Biochemist: The target is single-stranded DNA-binding protein from Gammaproteobacteria: MASRGINKVILVGNLGQDPEVRYMPNSNAVTTLSIATSESWRDKQTGEMKEQTEWHRVVLFGKLAEVASEYLRKGSQVYIEGQLRTRKWQDQHGQDRYSTEVVVNVNGSMQMLGSRQHSGSPSSDRKA

The starting nanobody, numbered sequentially along its chain, is: QVQLQESGGGLVQAGGSLRLSCAASGITSRHNRMAWYRQTPGKQRERIAIIRRRGRTNYVDSVKGRFTISRDDAKNTMYLQMNSLIPEDTAVYYCNLRIPSIEASEDFWGRGTQVTVSS

Predicted complex (target, then binder):
């Protein structure tokens, strides 16, 4: 069945904390990032530079999850292509809560910005 | 080439303790994850504990609170402290090292060490 509409999110931002990784029963990794993006402007009334930060919860699966958990740290800058997904969960008091996340799956991408893991040193194939 | 060798297995009475070690050589990437697996006859190998270089750990419920994974990166050695052992912990324990990569992650395995817990 054909898709209707576009669900695409693009982010460039910095991690506010180290990635959180968990492992599913099938050994697949799932990694969650907290990414900050900021906007600045000059306040018309005071003349001061103002800044507002938005925090985005980004969830990665599969190979990207493992790579992110190993190579990213607090402060790392990343490029993200993903899609919005809202999930329902219950808090400790049984109340329904909703969280909107950016999900990176087979149709998305993640690129680490700045220093990459290959820094000019050659690395041959490492066989298991 | 990465080589892993487990040691410290053996026979122990229920309620006892053992400490397993996994010595690694030939590691070419500091960006690696190590884990302990175990396997009983007739069953699939089970990952029981994971540790990454910066200390973050994860355990399956059956060993949580009884087993502690640790690593000494200066010695390239991983440990599993096993306390309050029960007969159900009897298995061959395997060391695993994984190097994540966008193109192809690599897995390396030790030969295993037997742990037997008698009642």
């Amino acid at each position: 069945m054909a898709s209707r509409g576009i669900n695409k999110v693009i982010l460039v931002g910095n991690l506010g904390q180290d990635p959180e990784v968990r492992y599913m029963p099938n050994s697949n990794a799932v990694t969650t990032l907290s990414i900050a993006t900021s906007e600045s402007w000059r306040d018309k009334q005071t003349g001061e530079m103002k800044e507002q930060t938005e925090w985005h919860r980004v969830v990665l699966f599969g190979k990207l999850a493992e790579v992110a958990s190993e190579y990213l740290r607090k402060g790392s800058q990343v490029y993200i292509e993903g899609q919005l997904r809202t999930r329902k969960w219950q808090d400790q008091h049984g109340q329904d809560r909703y969280s909107t996340e950016v999900v990176v799956n087979v149709n998305g991408s993640m690129q680490m910005l700045g220093s990459r893991q290959h820094s000019g040193s050659p690395s041959s194939d490492r066989k298991a | 080439q990465v080589q892993l060798q487990e040691s410290g297995g053996g026979l122990v009475q229920a309620g006892g303790s053992l400490r397993l070690s996994c010595a690694a050589s030939g590691i070419t990437s500091r960006h690696n994850r190590m884990a302990w697996y175990r396997q009983t006859p007739g069953k699939q190998r089970e990952r029981i504990a994971i540790i990454r270089r910066r200390g973050r750990t994860n355990y399956v419920d059956s060993v949580k609170g009884r087993f502690t994974i640790s690593r000494d990166d200066a010695k390239n050695t991983m440990y599993l402290q096993m306390n309050s052992l029960i007969p159900e912990d009897t298995a061959v324990y395997y060391c695993n090292l994984r190097i994540p990569s966008i193109e192809a992650s690599e897995d390396f395995w030790g030969r295993g060490t037997q742990v037997t817990v008698s009642s």

Structural biologist: All structures and outcomes here are predictions about the interface, untested by experiment.

Biochemist: How does the mutant with R54->S in CDR2 and D107->G in CDR3 fare?

Structural biologist: It is disfavored by the calculation, so the starting design stays. Binder R54 lies against target R73 despite their like charges, while binder D107 has no stable partner on the target. The mutant cannot be placed reliably, which leaves the cause unclear.

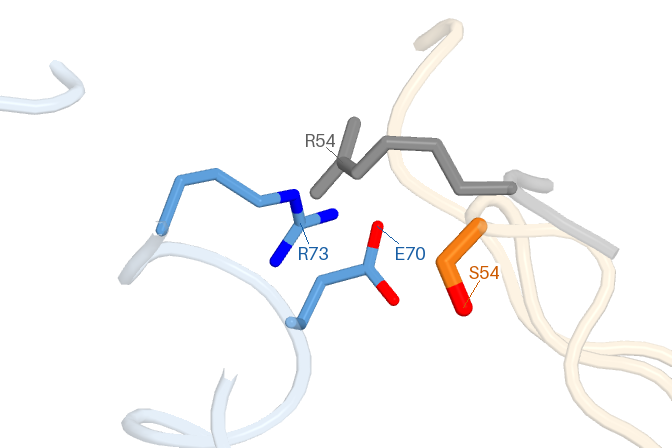
Binder R54->S near target E70 and R73, with the old side chain gray, the new one orange and target residues blue. In every panel, a dashed line is a polar contact in that particular model; the text counts only contacts that most of the models share.

Biochemist: What about R30->K in CDR1 with P100->I in CDR3?

Structural biologist: The calculation favors this pair, making it the best design so far. Binder position 30 only grazes target E70 either way. Binder I100 keeps proline's contacts with target E66 and E70 and its backbone hydrogen bond to Y71, and also reaches V67, a plausible hydrophobic gain. The pose shifts too: binder R52 leaves target V21 for hydrogen bonds to Y23 and S69 and a salt bridge with E70, while binder N32 loses its backbone bond to that glutamate.

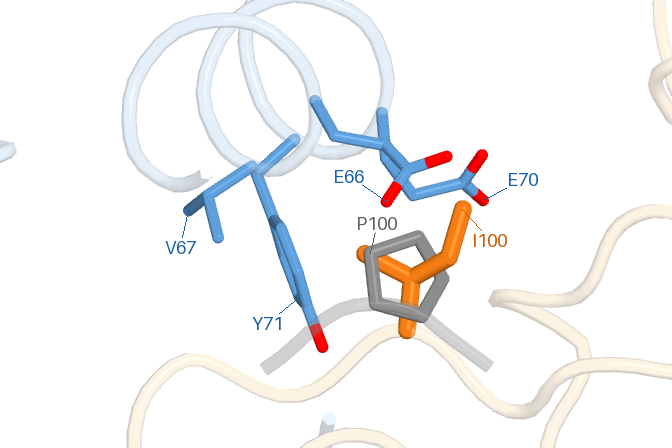
Binder P100->I beside target E66, V67, E70 and Y71.

Biochemist: And N58->D in CDR2 with S101->G in CDR3?

Structural biologist: This mutant is favored, and both mutations carry forward. Binder position 58 still rests on target Y23, and binder position 101 still skims target V67 and Y71. Binder R56 gains a hydrogen bond to the backbone of target V21, but the mutated residues' own contacts don't explain the improvement.

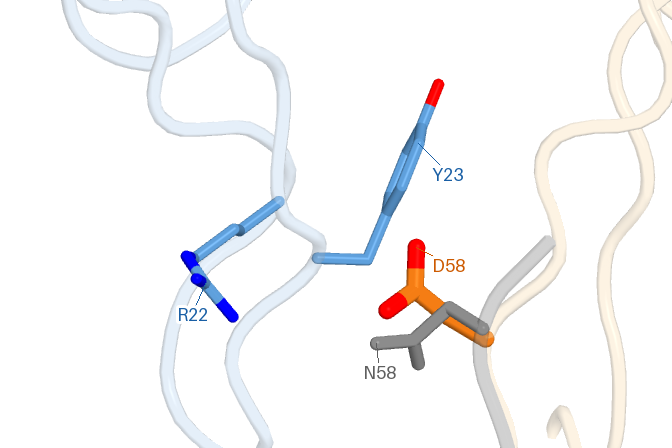
Binder N58->D with target R22 and Y23.

Biochemist: What happens with R33->H in CDR1 and I100->K?

Structural biologist: They are strongly disfavored and dropped. No dependable binding pose emerges. Histidine would probably weaken binder R33's salt bridge with target E66, and lysine would bring a charge to where isoleucine meets the nonpolar target V67. Either could be responsible.

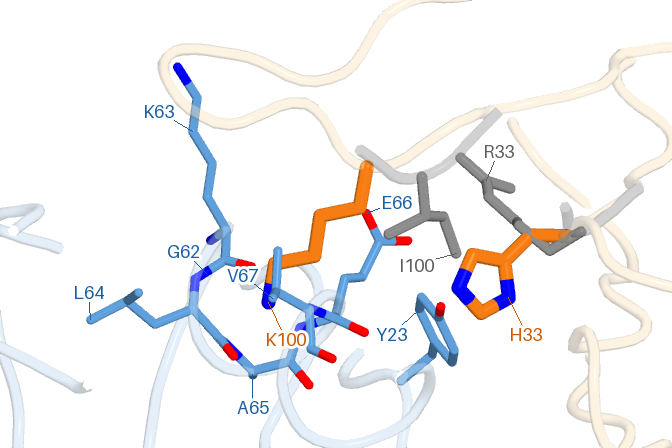
Binder I100->K and R33->H near target Y23, K63, E66 and V67.

Biochemist: How about R54->A and D58->R, both in CDR2?

Structural biologist: The calculation strongly disfavors them, so neither is kept. Binder A54 loses arginine's glancing contacts with target D18 and R73. Binder R58 stays against target Y23 and even bonds to its backbone, so the contacts alone don't explain the drop. Reversing a charge near target R22 may contribute.

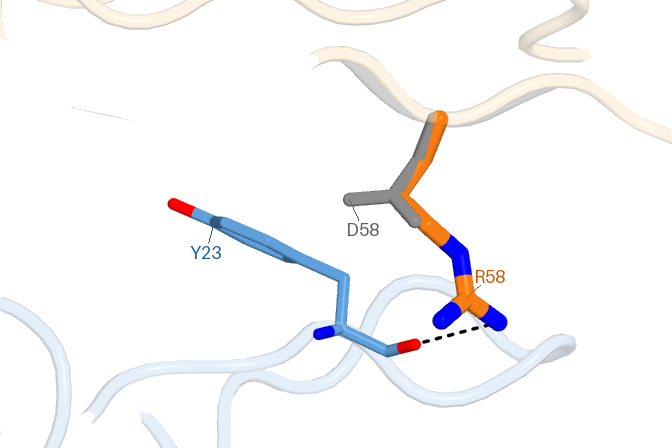
Binder D58->R beside target Y23.

Biochemist: What does H31->V in CDR1 do alongside R54->E?

Structural biologist: That mutant is strongly disfavored and set aside. Binder H31 hydrogen-bonds to target E70 and lies against Y71, and valine's side chain cannot supply that bond. Glutamate might seem a natural partner for target R73, but without a trustworthy pose there is no sign that they pair.

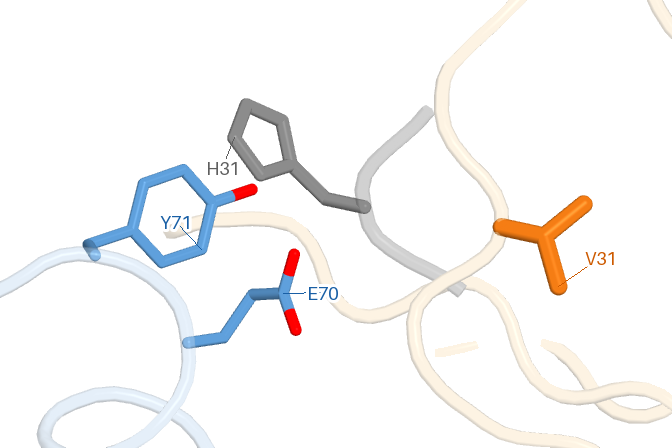
Binder H31->V next to target E70 and Y71.

Biochemist: And R33->H with R98->Y in CDR3?

Structural biologist: The calculation disfavors it, and both arginines stay. Each forms a salt bridge with target E66. In the mutant, binder H33 has no lasting contact, while Y98 touches and hydrogen-bonds to that glutamate. Binder R52 also loses its bonds to target S69 and E70, though binder G101 gains a backbone bond to target K63. Neutral hydrogen bonds seem a poor substitute for charge pairing on this acidic helix.

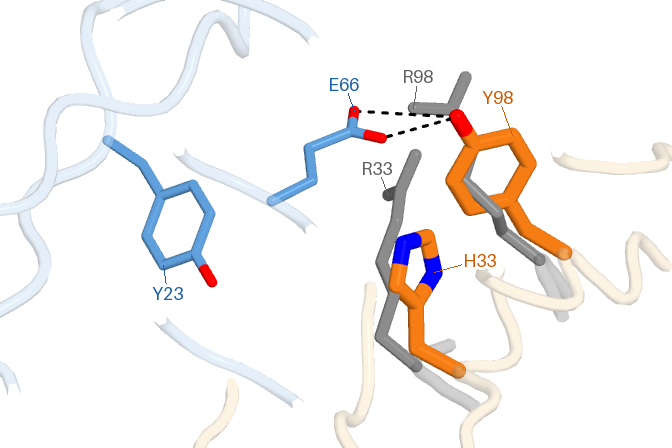
Binder R98->Y and R33->H with target Y23 and E66.

Biochemist: How do D58->E and I100->Y come out?

Structural biologist: They are strongly disfavored, and neither is retained. The mutant's placement is uncertain. Both side chains grow, so tyrosine may crowd the target helix around V67, or glutamate may fit less well against target Y23.

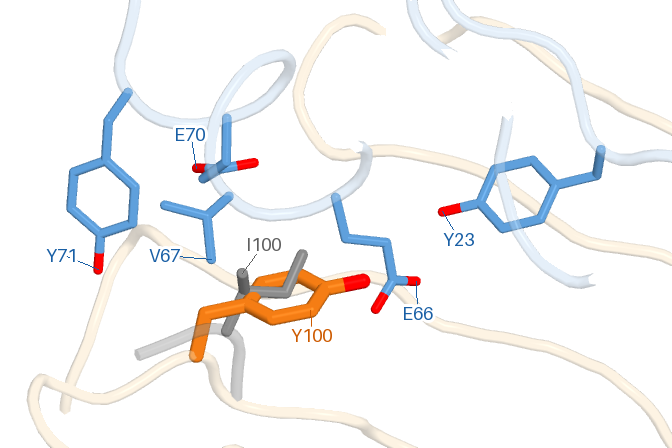
Binder I100->Y among target Y23, E66, V67, E70 and Y71.

Biochemist: What about R98->E and E103->M in CDR3?

Structural biologist: The calculation strongly disfavors this mutant, so it is dropped. It yields no reliable pose. Binder E103 has no consistent target contact beforehand, so I suspect the charge reversal, which would turn binder R98's attraction to target E66 into repulsion.

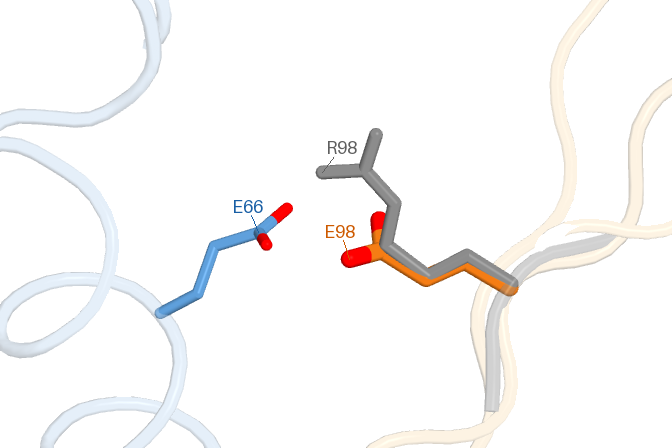
Binder R98->E beside target E66.

Biochemist: And R52->T with R56->T in CDR2?

Structural biologist: This pair is favored and becomes the best design so far. Binder T52 only brushes target V21 and Y23, giving up arginine's bonds to target Y23, S69 and E70. Binder T56 still lies against target V21 but loses the hydrogen bond to its backbone. Those losses don't explain a gain, though shorter side chains might let the loop settle more easily, with less positive charge crowded into it.

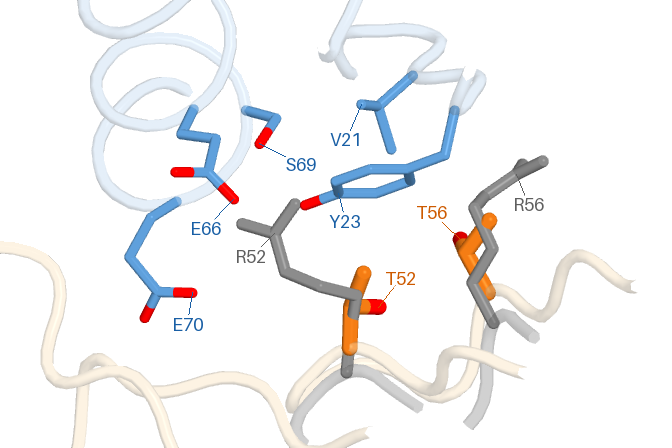
Binder R52->T and R56->T near target V21, Y23, S69 and E70.

Biochemist: What comes of D58->Q with I100->N?

Structural biologist: It is disfavored by the calculation and not kept. Binder Q58 adds contact with target R22 and a bond to the backbone of Y23, and new hydrogen bonds reach target K63 and L72. However, binder N100 retains only its backbone bond to target Y71, losing isoleucine's packing along the helix. Binder R33 also loses its bridge to target E66, and binder T56 leaves target V21. The extra hydrogen bonds apparently fail to compensate.

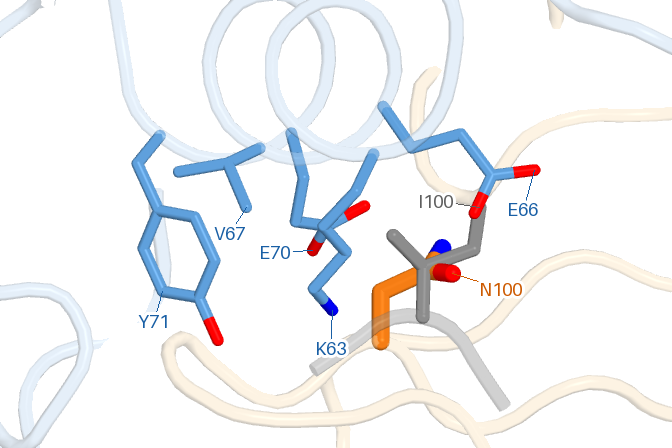
Binder I100->N with target K63, E66, V67, E70 and Y71.

Biochemist: How about H31->M, together with R53->K in CDR2?

Structural biologist: The calculation disfavors them, leaving the best design so far unchanged. Binder M31 still sits against target E70 and Y71 but lacks histidine's hydrogen bond. Binder K53 hardly reaches target E70, where arginine forms a salt bridge. Both mutations remove a polar bond to the same glutamate, which probably outweighs a new bond from binder R54 to the backbone of target L72.

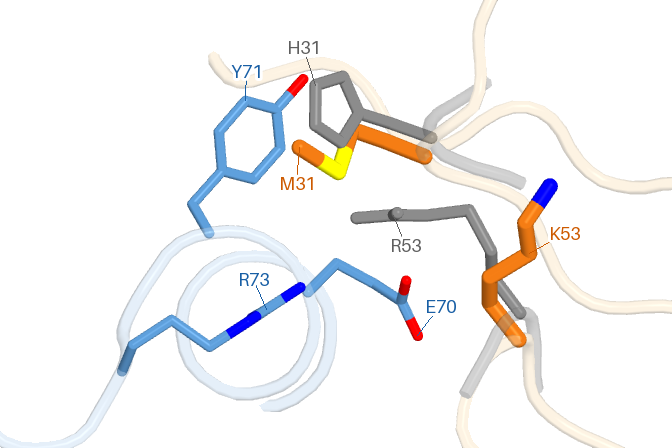
Binder H31->M and R53->K near target E70, Y71 and R73.

Biochemist: What about I50->V in CDR2 with G101->S?

Structural biologist: This mutant is favored, and both mutations are carried forward. Binder V50 keeps the contact with target Y23, and binder S101 only skims target K63, V67 and Y71. The gains lie elsewhere: binder R33 now meets target Y23, and binder D58 forms a salt bridge with target R22. The smaller valine may let its neighbors close in, although the pair doesn't isolate that effect.

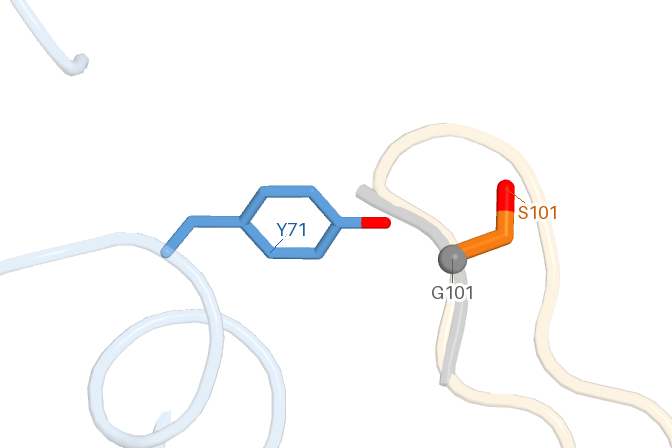
Binder G101->S beside target Y71.

Biochemist: And S101->D with I102->L in CDR3?

Structural biologist: The calculation is about indifferent, so the best design so far stands. Binder D101 remains as peripheral as serine. Binder L102 keeps isoleucine's contacts with target Y71 and M112 but loses the packing and backbone bond to target R126. Preserving the hydrophobic contacts may be enough here.

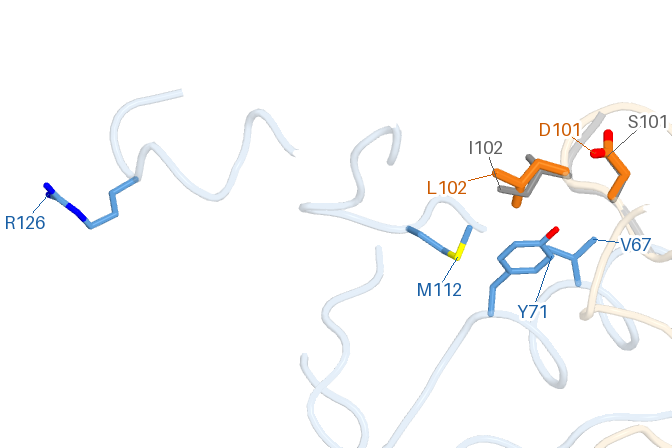
Binder I102->L and S101->D with target V67, Y71, M112 and R126.

Biochemist: How does V50->I fare with D58->S?

Structural biologist: The pair is disfavored and discarded. Both positions still touch target Y23, and serine preserves the bond to its backbone. But serine loses aspartate's packing and salt bridge with target R22, a likely cost. Binder I102 also loses its backbone bond to target R126, and the bulkier residue at binder position 50 may share the blame.

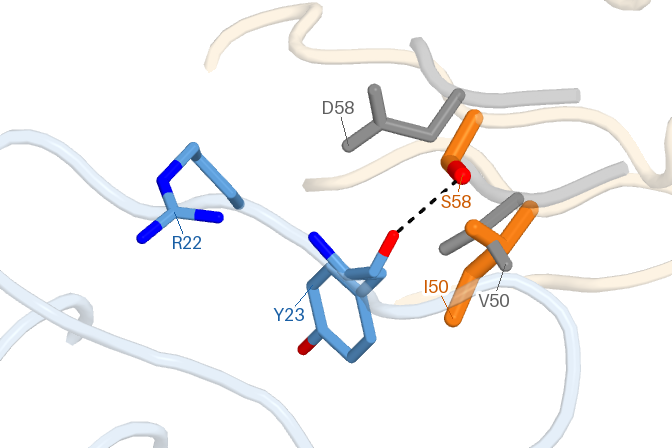
Binder D58->S and V50->I beside target R22 and Y23.

Biochemist: What happens with T52->M and R54->W?

Structural biologist: The calculation strongly disfavors them, and neither stays. Binder M52 still contacts target Y23, while binder W54 rests on target R73 without arginine's like charge and bonds to the backbone of target E70. Yet binder D58 loses its packing against target Y23, and binder I102 its bond to target R126. The added bulk may disturb the wider fit.

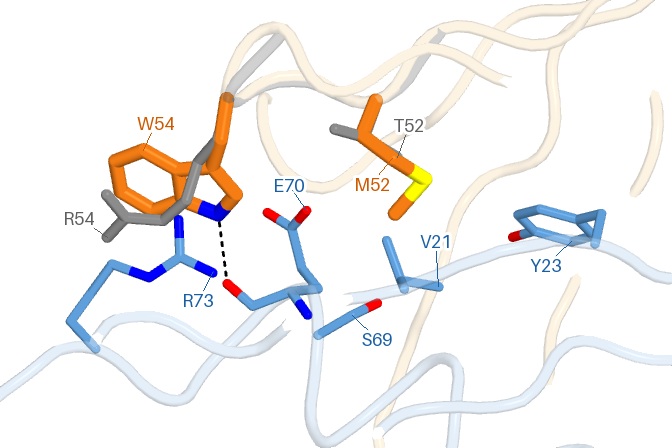
Binder R54->W and T52->M near target V21, Y23, E70 and R73.

Biochemist: And I100->P with I102->L?

Structural biologist: This mutant is strongly disfavored, so both isoleucines remain. Binder P100 keeps the same partners, but binder L102 trades target Y71, M112 and R126 for V67. Binder H31 lets go of target E70, and binder D58 loses its bridge to target R22. Since leucine is tolerated alongside S101->D, I suspect that proline reshapes the loop, alone or together with leucine.

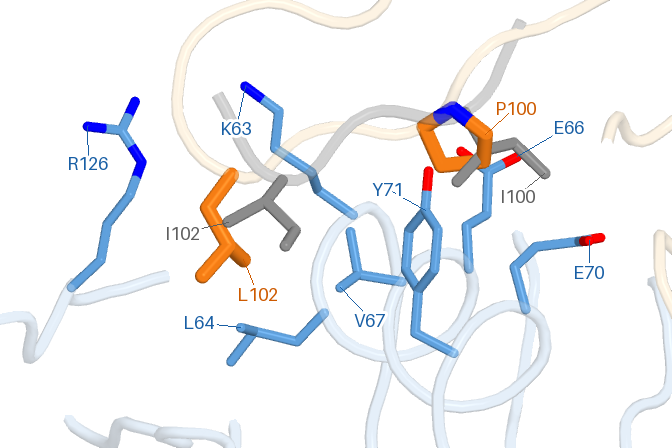
Binder I102->L and I100->P among target E66, V67, E70, Y71 and R126.

Biochemist: What about T28->I in CDR1 with V50->I?

Structural biologist: The calculation strongly disfavors the pair, and it is dropped. Binder position 28 has no persistent target contact in either form. Binder I50 still touches target Y23, but binder R33 and R47 lose that ring, and binder D58 stops packing against target R22. One extra carbon may push these neighbors away, though an indirect effect of T28->I remains possible.

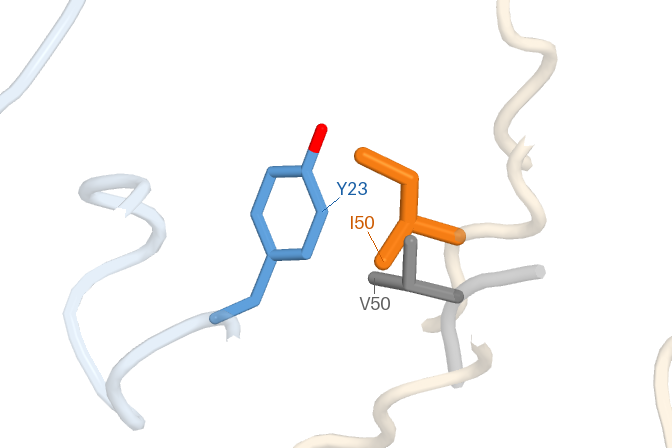
Binder V50->I next to target Y23.

Biochemist: Which design comes out best overall?

Structural biologist: The one carrying R30->K, I50->V, R52->T, R56->T, N58->D and P100->I, with position 101 back at serine. It is strongly favored over the start, and its interface is predicted with confidence. Its sequence is: QVQLQESGGGLVQAGGSLRLSCAASGITSKHNRMAWYRQTPGKQRERIAVITRRGTTDYVDSVKGRFTISRDDAKNTMYLQMNSLIPEDTAVYYCNLRIISIEASEDFWGRGTQVTVSS

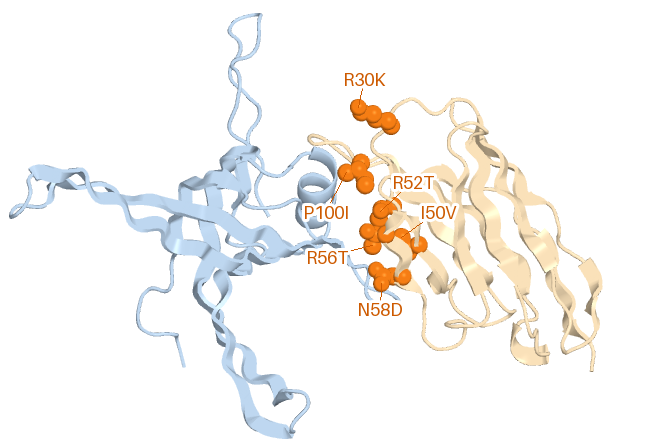
The whole final complex, with the target pale blue, the binder pale orange and side chains that differ from the start as orange spheres.

Biochemist: So what does this target want from a binder?

Structural biologist: The predictions favor engaging two patches, though paired mutations make single-position preferences tentative. On the target helix, they favor charged or hydrogen-bonding partners for the glutamates: binder R98 for target E66, and binder H31 and R53 for target E70. Beside these they favor aliphatic side chains, with binder I100 on target V67 and isoleucine, or perhaps leucine, at binder position 102 against target Y71 and M112.

Around target Y23, they favor compact binder residues V50 and T52, flanked by R33 and framework R47, with binder D58 pairing with target R22. They also favor keeping binder R54 despite its like-charged neighbor, as every mutant replacing it fares worse.

For predicted binding, avoid removing the glutamates' partners, putting proline, polar or aromatic residues at binder position 100, or adding bulk around target Y23. An extra hydrogen bond is no assurance of a better design when packing or a salt bridge is lost.